Editing a nanobody against an SseB N-terminal domain-containing protein

The starting design is a 124-residue nanobody (VHH) modelled against an SseB protein N-terminal domain-containing protein from Pseudomonadota.

Target sequence: MTQEESNIDVNKAVENPVLVAAMERVAREGSDEAKDELLKQLLQANYLAAMFAENLKISSNEENQKTIEQGSTFGVLSAENDGKNYLVLFTDWQALGAYTDQQVSGWILPGQQAWSFALQGDTYDGVVINPAHNALPLERPTLEYLLHLASQ

Starting design: QVQLVESGGGLVQAGGSLRLSCAASGRTSSINAMGWFRQAPGKEREFVAAIDLGDGDMYYADSVKGRFTISRDNAKNTVYLQMNSLKPEDTAVYYCAAARDLLLFLAGVGIDYWGQGTQVTVSS

Co-folded model of the target and the binder:
Amino acid sequence: MTQEESNIDVNKAVENPVLVAAMERVAREGSDEAKDELLKQLLQANYLAAMFAENLKISSNEENQKTIEQGSTFGVLSAENDGKNYLVLFTDWQALGAYTDQQVSGWILPGQQAWSFALQGDTYDGVVINPAHNALPLERPTLEYLLHLASQ
Amino acid sequence: QVQLVESGGGLVQAGGSLRLSCAASGRTSSINAMGWFRQAPGKEREFVAAIDLGDGDMYYADSVKGRFTISRDNAKNTVYLQMNSLKPEDTAVYYCAAARDLLLFLAGVGIDYWGQGTQVTVSS
Repeated sequence: MTQEESNIDVNKAVENPVLVAAMERVAREGSDEAKDELLKQLLQANYLAAMFAENLKISSNEENQKTIEQGSTFGVLSAENDGKNYLVLFTDWQALGAYTDQQVSGWILPGQQAWSFALQGDTYDGVVINPAHNALPLERPTLEYLLHLASQ
Repeated sequence: QVQLVESGGGLVQAGGSLRLSCAASGRTSSINAMGWFRQAPGKEREFVAAIDLGDGDMYYADSVKGRFTISRDNAKNTVYLQMNSLKPEDTAVYYCAAARDLLLFLAGVGIDYWGQGTQVTVSS
């Protein structure tokens, strides 16, 4: 994440009203112009991933002293659909809250980092943005295209 | 904006001790975790220790348990890492770090501020 995007309040650095509007426009009209604008906004946005302690092994030596044992792992929320696994991303905290009550930490990712992360190995078949409302699935070929465009 | 300045690194024989300091300055109100990572040549940067600035809980990697102690001087916005019983495997650049969220800190992602690093070399 660039420092310019976080110079005011890092906890509120992701809101994306223009991206959300572009997603709504595509859902409403589906025109080439709406899709081109959506693509532009996807490249420029920062996203939330929801991080949690997947298998956190902690031992306490004293009341305030804790050890993170070997084998501890952290996860991010994902969603399964028709045998495919999608990394879940959110345009804002409201979208995250609409999807889950789970206690999570918000990992803020610029789009290029989000696409790169989703494409590492073969864990994910794509991402889904805002799964609770007006969900936008992006499959691996689309992520590869977005990453290619971001590199130019 | 927050600046982190480390000091206290150096060369020490195995079994010896060093104390690292990290002075934080600037707007620290959004920072909820501070601590240390290290990176040895050819290896990934790894978590060493953290302090939760809210409740004061201290967290350690298993590899440094019982040998390293993190502490905080609230009056000076300074975090310390006391390193005892040093081993050659502890040789690395040690980075002070600060983050808005303890879990993000422990996972090593979403670190908002990094120091420049201080070299610790432990000779056998």

Every structure and effect described here is computed rather than measured, by predicting complexes and comparing their interfaces. Residues are numbered sequentially along each chain, not by an antibody scheme.

The binder sits on two patches. Around CDR2, its Met58 and Tyr60 form backbone hydrogen bonds with a target strand at Asn64, Lys66 and Ile68, and its Asp57 makes a salt bridge with target Lys66. In CDR3, binder Leu103, Leu104, Leu106, Ala107 and Val109 cover a largely hydrophobic surface around target Met51, Phe74 and Trp107, while binder Asp101 hydrogen-bonds to target Ser105. This design is the current lead at the outset.

1. The edits are leucine 103 to phenylalanine and valine 109 to alanine. Leu103 lies against target Met51, Phe52, Ala53, Phe74 and Ser105, and Val109 against target Met51 and Trp107. Predicted engagement of the target wanes, and the variant is set aside. Both positions keep their partners, and Ala109 adds a backbone hydrogen bond to target Trp107, but binder Leu106 leaves target Phe74. The larger ring may disturb the loop, though the contacts give no clear explanation.

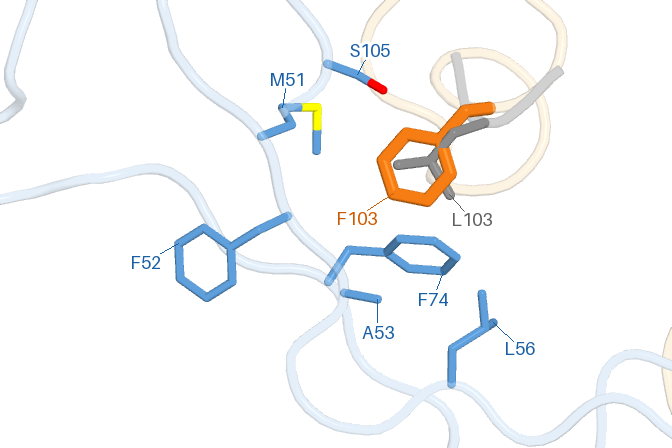
Leucine 103 to phenylalanine, with the old side chain gray, the new one orange, and target residues including Met51, Phe52 and Phe74 blue. The close-ups each come from a single predicted structure, whose polar contacts are dashed; some don't hold up in repeat predictions, and the text doesn't count them.

2. Leucine 103 to phenylalanine now accompanies leucine 104 to methionine. Leu104 rests on target Met51, Ser105, Gly106 and Trp107. Following these edits, the complex shows greatly impaired predicted binding, and neither is kept. The binder cannot be placed reliably; perhaps two reshaped neighbours fit poorly around target Met51.

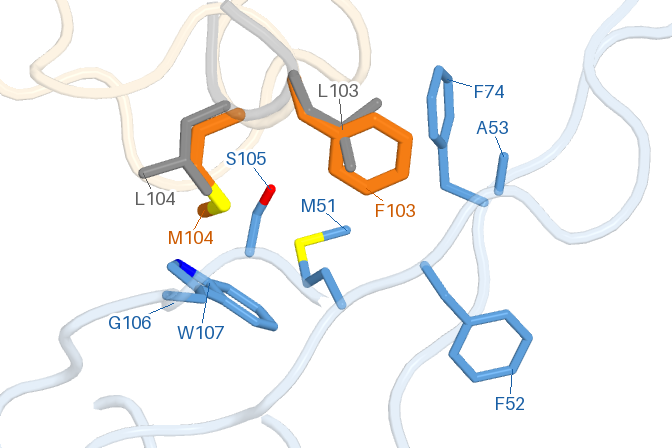
Leucine 103 to phenylalanine and leucine 104 to methionine, beside target Met51, Phe74 and Trp107.

3. This variant combines glycine 56 to serine with leucine 104 to tyrosine. Gly56 only grazes target Asn64, while Leu104 contacts target Met51 and the strand from Ser105 to Trp107. The result is predicted to be a far looser binder than the current lead, which stands. No dependable pose emerges. Tyrosine may be too bulky here, or serine may restrict a turn that glycine allows.

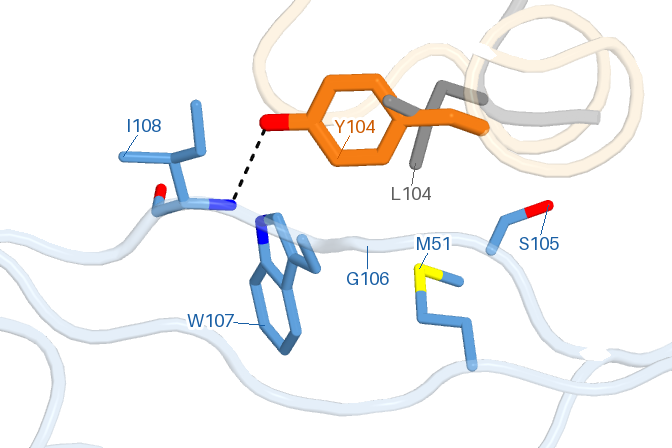
Leucine 104 to tyrosine, beside target Met51, Gly106 and Trp107.

4. The edits are leucine 106 to histidine and aspartate 112 to threonine. Leu106 leans on target Phe74, and Asp112 brushes target Val10. Modelled engagement falls sharply, and both edits are dropped. The binder's position becomes uncertain, but a polar imidazole is plausibly a poorer partner than leucine for this hydrophobic surface.

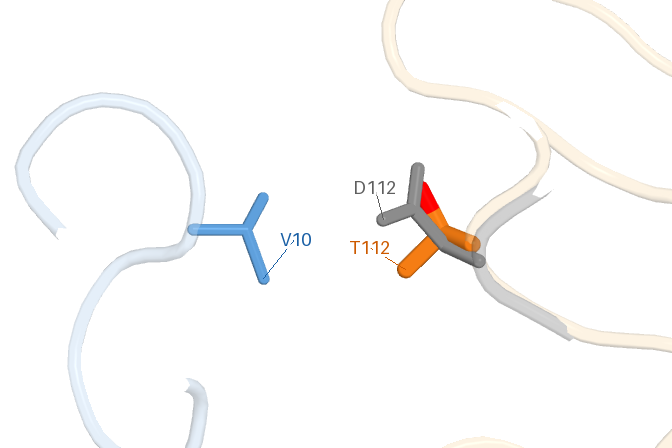
Aspartate 112 to threonine near target Val10, with the variant laid onto the earlier design's pose.

5. Arginine 100 to serine is paired with leucine 104 to asparagine. Arg100 skims target Val10, Asn11, Gly106 and Ile108, while Leu104 covers target Met51 and Ser105 to Trp107. Following these edits, the complex shows improved predicted binding, and the variant becomes the current lead. Ser100 only grazes target Val10. Asn104 exchanges hydrophobic packing for a hydrogen bond to the backbone of target Gly106, and binder Leu103 loses target Met51. The gain could come from that bond or from removing a long, charged side chain that makes little contact.

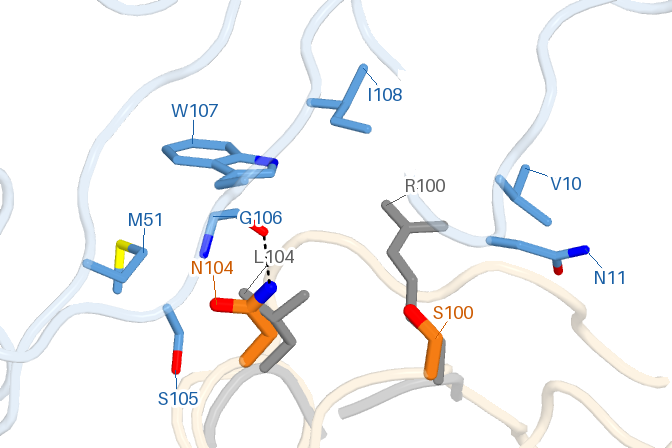
Leucine 104 to asparagine and arginine 100 to serine, with target Val10, Met51 and Gly106.

6. The edits are asparagine 104 to leucine and alanine 107 to tyrosine. Asn104 bonds to target Gly106, and Ala107 touches target Phe74. The resulting design is predicted to bind far more tightly than the current lead and replaces it, carrying Ser100 forward. Leu104 recovers its earlier packing. Tyr107 spreads over target Met51, Leu56, Phe74 and Gly75 and hydrogen-bonds to the backbone of target Phe52 and Gly75, while binder Leu106 moves from target Phe74 to Leu56. Tyrosine probably fills space that alanine leaves empty while satisfying backbone polar groups, although the restored leucine may share the credit.

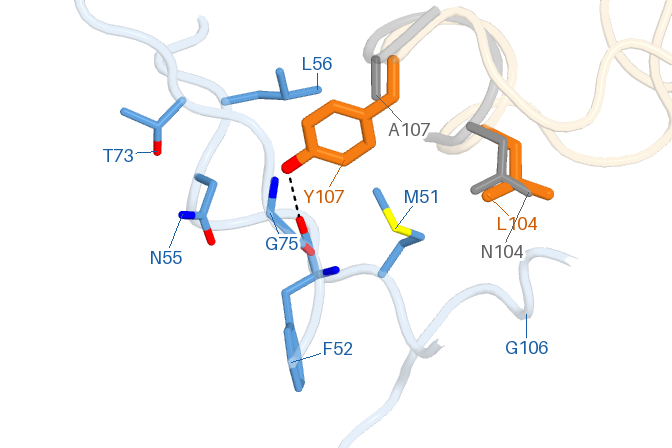
Alanine 107 to tyrosine and asparagine 104 to leucine, with target Met51, Phe52, Leu56, Gly75 and Gly106.

7. This variant carries aspartate 57 to valine and tyrosine 107 to leucine. Asp57 pairs with target Lys66, and Tyr107 bonds to target Phe52 and Gly75. Predicted engagement weakens greatly, so the current lead stays. Val57 touches target Asn64 and Lys66 without a salt bridge, and Leu107 reaches only target Met51 and Phe74. Hydrophobic contact alone seems a poor substitute for the lost polar interactions.

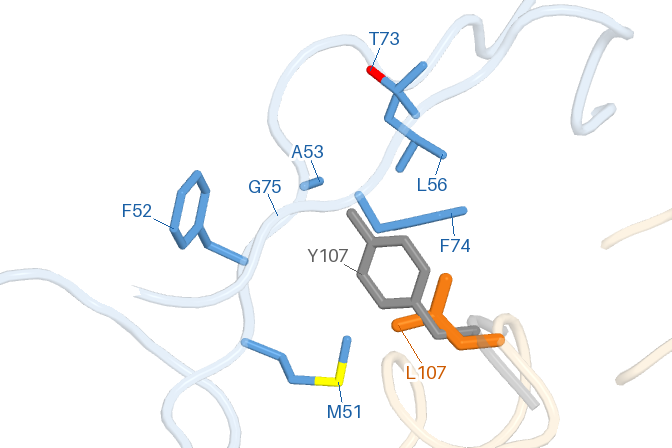
Tyrosine 107 to leucine, among target Met51, Phe52, Phe74 and Gly75.

8. The edits are aspartate 57 to glutamate and tyrosine 59 to glutamine. Both old residues lie against target Lys66. With these edits, the complex shows severely impaired predicted binding, and the variant is discarded. It has no trustworthy pose. Glutamate preserves the charge, so its extra length or the loss of the aromatic ring may be responsible.

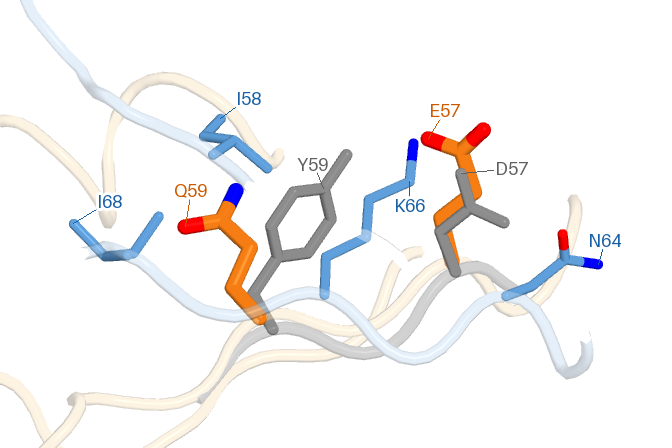
Tyrosine 59 to glutamine and aspartate 57 to glutamate near target Asn64, Lys66 and Ile68, laid onto the earlier design's pose.

9. Tyrosine 59 to valine comes with tyrosine 113 to phenylalanine. Tyr59 flanks target Lys66, and Tyr113 meets target Val10. This is expected to be a much looser binder than the current lead and is not kept. Its placement is unresolved. Valine, like glutamine, lacks a flat face to lay along the lysine, which may matter, though Tyr113 also loses its hydroxyl.

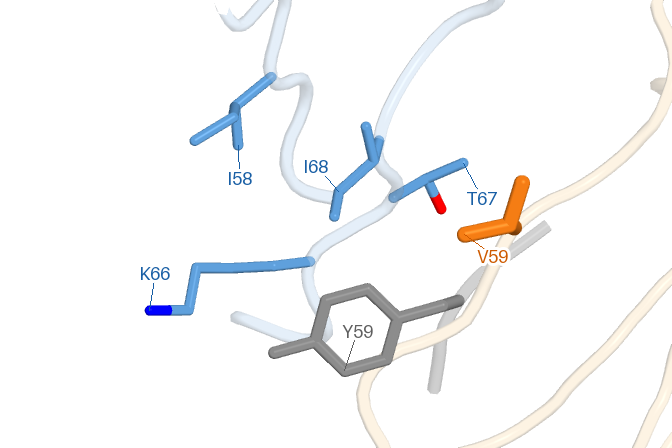
Tyrosine 59 to valine, beside target Ile58, Lys66 and Ile68.

10. The edits are leucine 103 to threonine and aspartate 112 to glutamate. Leu103 contacts target Met51, Phe52, Ala53 and Ser105, and Asp112 contacts target Val10. Computed engagement drops steeply, leaving the current lead in place. The pose shifts, Thr103 retains only target Met51, and Glu112 approaches target Asp9. Reduced packing and repulsion between the carboxylates may both contribute.

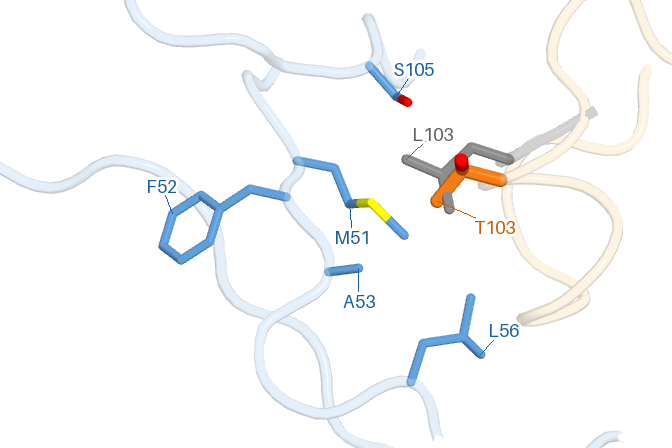
Leucine 103 to threonine, beside target Met51, Phe52 and Ala53.

11. Leucine 106 to isoleucine joins tyrosine 107 to alanine. Both old residues touch target Leu56, and Tyr107 also bonds to the target backbone. Following the edits, predicted binding is heavily impaired, and neither is retained. Ile106 meets target Ile68 and Phe74, while Ala107 touches target Met51 and Phe74 without hydrogen bonds. Neighbouring binder residues pick up contacts, apparently too little to replace the ring.

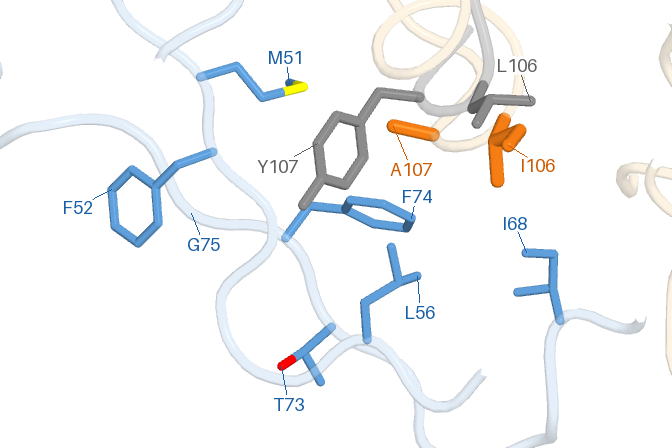
Tyrosine 107 to alanine and leucine 106 to isoleucine, with target Met51, Leu56, Ile68 and Phe74.

12. The edits are tyrosine 107 to proline and isoleucine 111 to tyrosine. Tyr107 lies among target Met51, Leu56, Phe74 and Gly75, whereas Ile111 has no consistent target contact. The variant is predicted to bind far more loosely than the current lead and is dropped. No reliable complex is obtained. Proline removes the aromatic side chain and constrains the backbone, which could distort CDR3.

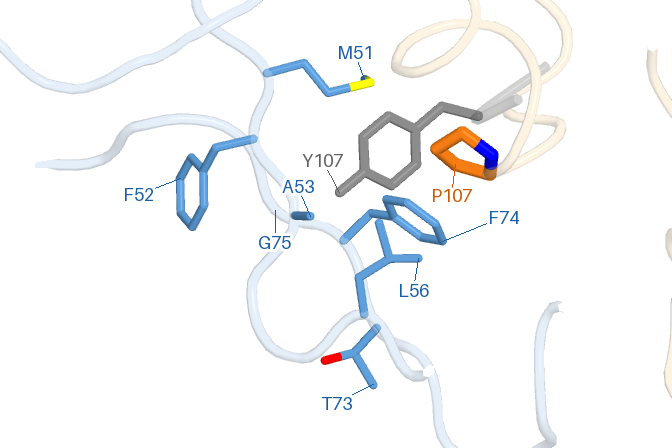
Tyrosine 107 to proline, among target Met51, Leu56, Phe74 and Gly75.

13. Aspartate 101 to glutamate accompanies tyrosine 107 to alanine. Asp101 hydrogen-bonds to target Ser105, and Tyr107 to target Phe52 and Gly75. Modelled engagement wanes greatly, and the current lead holds. Glu101 keeps the bond to target Ser105, but Ala107 reaches only target Met51 and Phe74, and the binder shifts. Loss of the tyrosine is the likelier cause, though it is not tested alone.

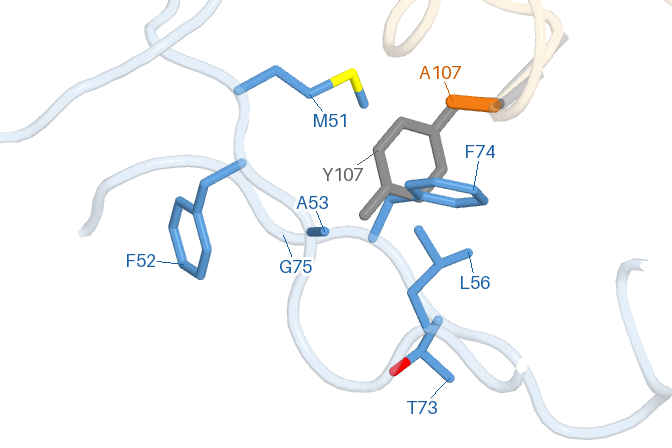
Tyrosine 107 to alanine, among target Met51, Phe52, Phe74 and Gly75.

14. The edits are serine 30 to threonine and aspartate 101 to leucine. Ser30, in CDR1, lightly contacts target Val10 and Asn11, and Asp101 bonds to target Ser105. After these edits, the complex shows much poorer predicted binding, and both are discarded. The pose is uncertain, but leucine's side chain cannot accept a hydrogen bond, which offers a plausible reason.

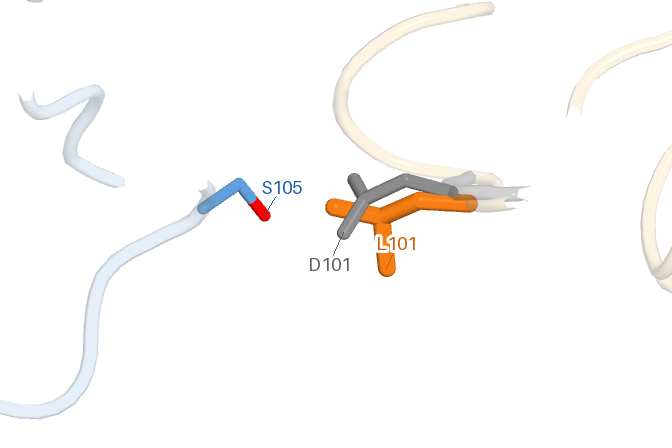
Aspartate 101 to leucine near target Ser105, with the variant laid onto the earlier design's pose.

15. Methionine 58 to threonine is combined with leucine 104 to serine. Met58 pairs its backbone with target Asn64 and Lys66, and Leu104 covers target Met51 and Ser105 to Trp107. The result is modelled as a far looser binder than the current lead, which remains. In a shifted pose, Thr58 bonds only to target Lys66, and Ser104 scarcely reaches target Met51 and Gly106. Strand pairing seems weakened, and serine gives up leucine's packing without making the hydrogen bond seen with asparagine.

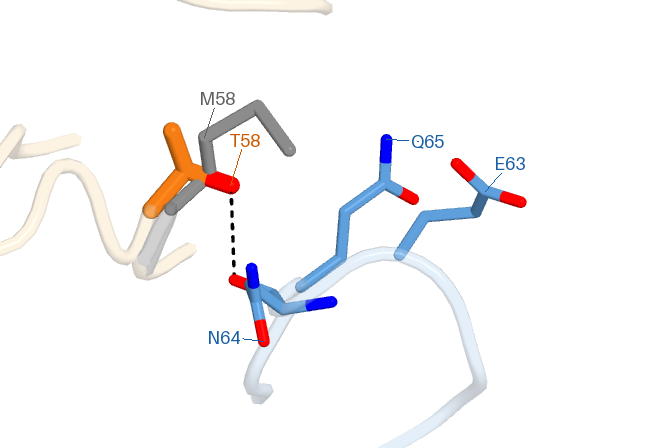
Methionine 58 to threonine, beside target Glu63, Asn64 and Gln65.

16. The edits are arginine 27 to lysine and valine 109 to methionine. Arg27 makes no lasting target contact, and Val109 rests on target Phe74 and Trp107. Predicted engagement declines sharply, and the variant is not kept. Lys27 likewise finds no steady partner, and Met109 keeps valine's partners. Elsewhere, binder Asp57, Tyr60 and Leu104 lose packing against target Lys66, Gln65 and Gly106, respectively. The longer side chain may strain the fit, but the local contacts do not explain so large a loss.

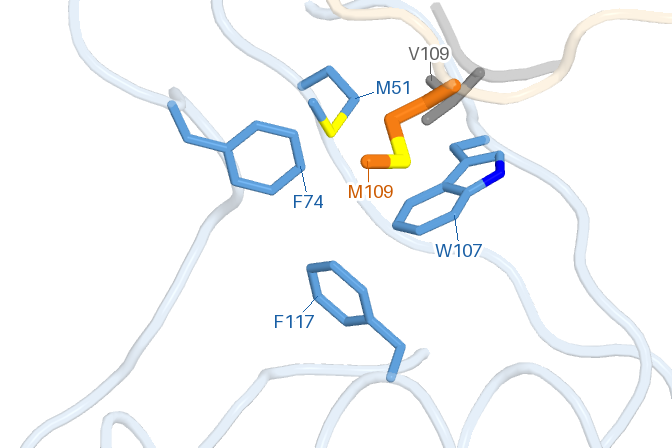
Valine 109 to methionine, beside target Met51, Phe74 and Trp107.

The best design overall is variant 6, which differs from the start by arginine 100 to serine and alanine 107 to tyrosine. It is predicted to bind far better than the starting design, and its interface is modelled with confidence.

Final design: QVQLVESGGGLVQAGGSLRLSCAASGRTSSINAMGWFRQAPGKEREFVAAIDLGDGDMYYADSVKGRFTISRDNAKNTVYLQMNSLKPEDTAVYYCAAASDLLLFLYGVGIDYWGQGTQVTVSS

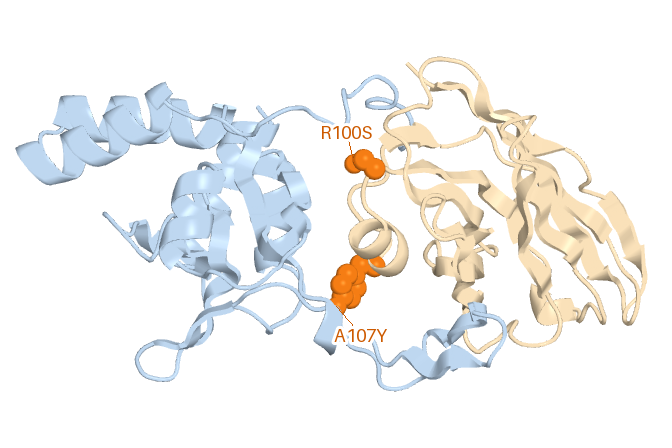
The whole final complex, with the target pale blue, the binder pale orange, and the side chains that differ from the start as orange spheres.

The predictions favor a binder that holds both patches, although every variant carries two edits, so preferences at single positions remain inferences. Along the target strand from Asn64 to Ile68, they favor backbone pairing through binder Met58 and Tyr60, with a short acidic side chain at 57 and an aromatic ring at 59 beside target Lys66.

On the surface around target Met51, Phe74 and Trp107, they favor a tyrosine at binder position 107, which combines broad packing with hydrogen bonds to the target backbone. Around it they favor leucines at 103, 104 and 106, a compact valine at 109 and a hydrogen-bonding aspartate at 101. A small serine suits position 100, and asparagine appears workable at 104 alongside it. They disfavor variants that remove binder Tyr107 or Tyr59, enlarge positions 103, 104 or 109, shorten the strand pairing, or extend an acidic side chain toward target Asp9.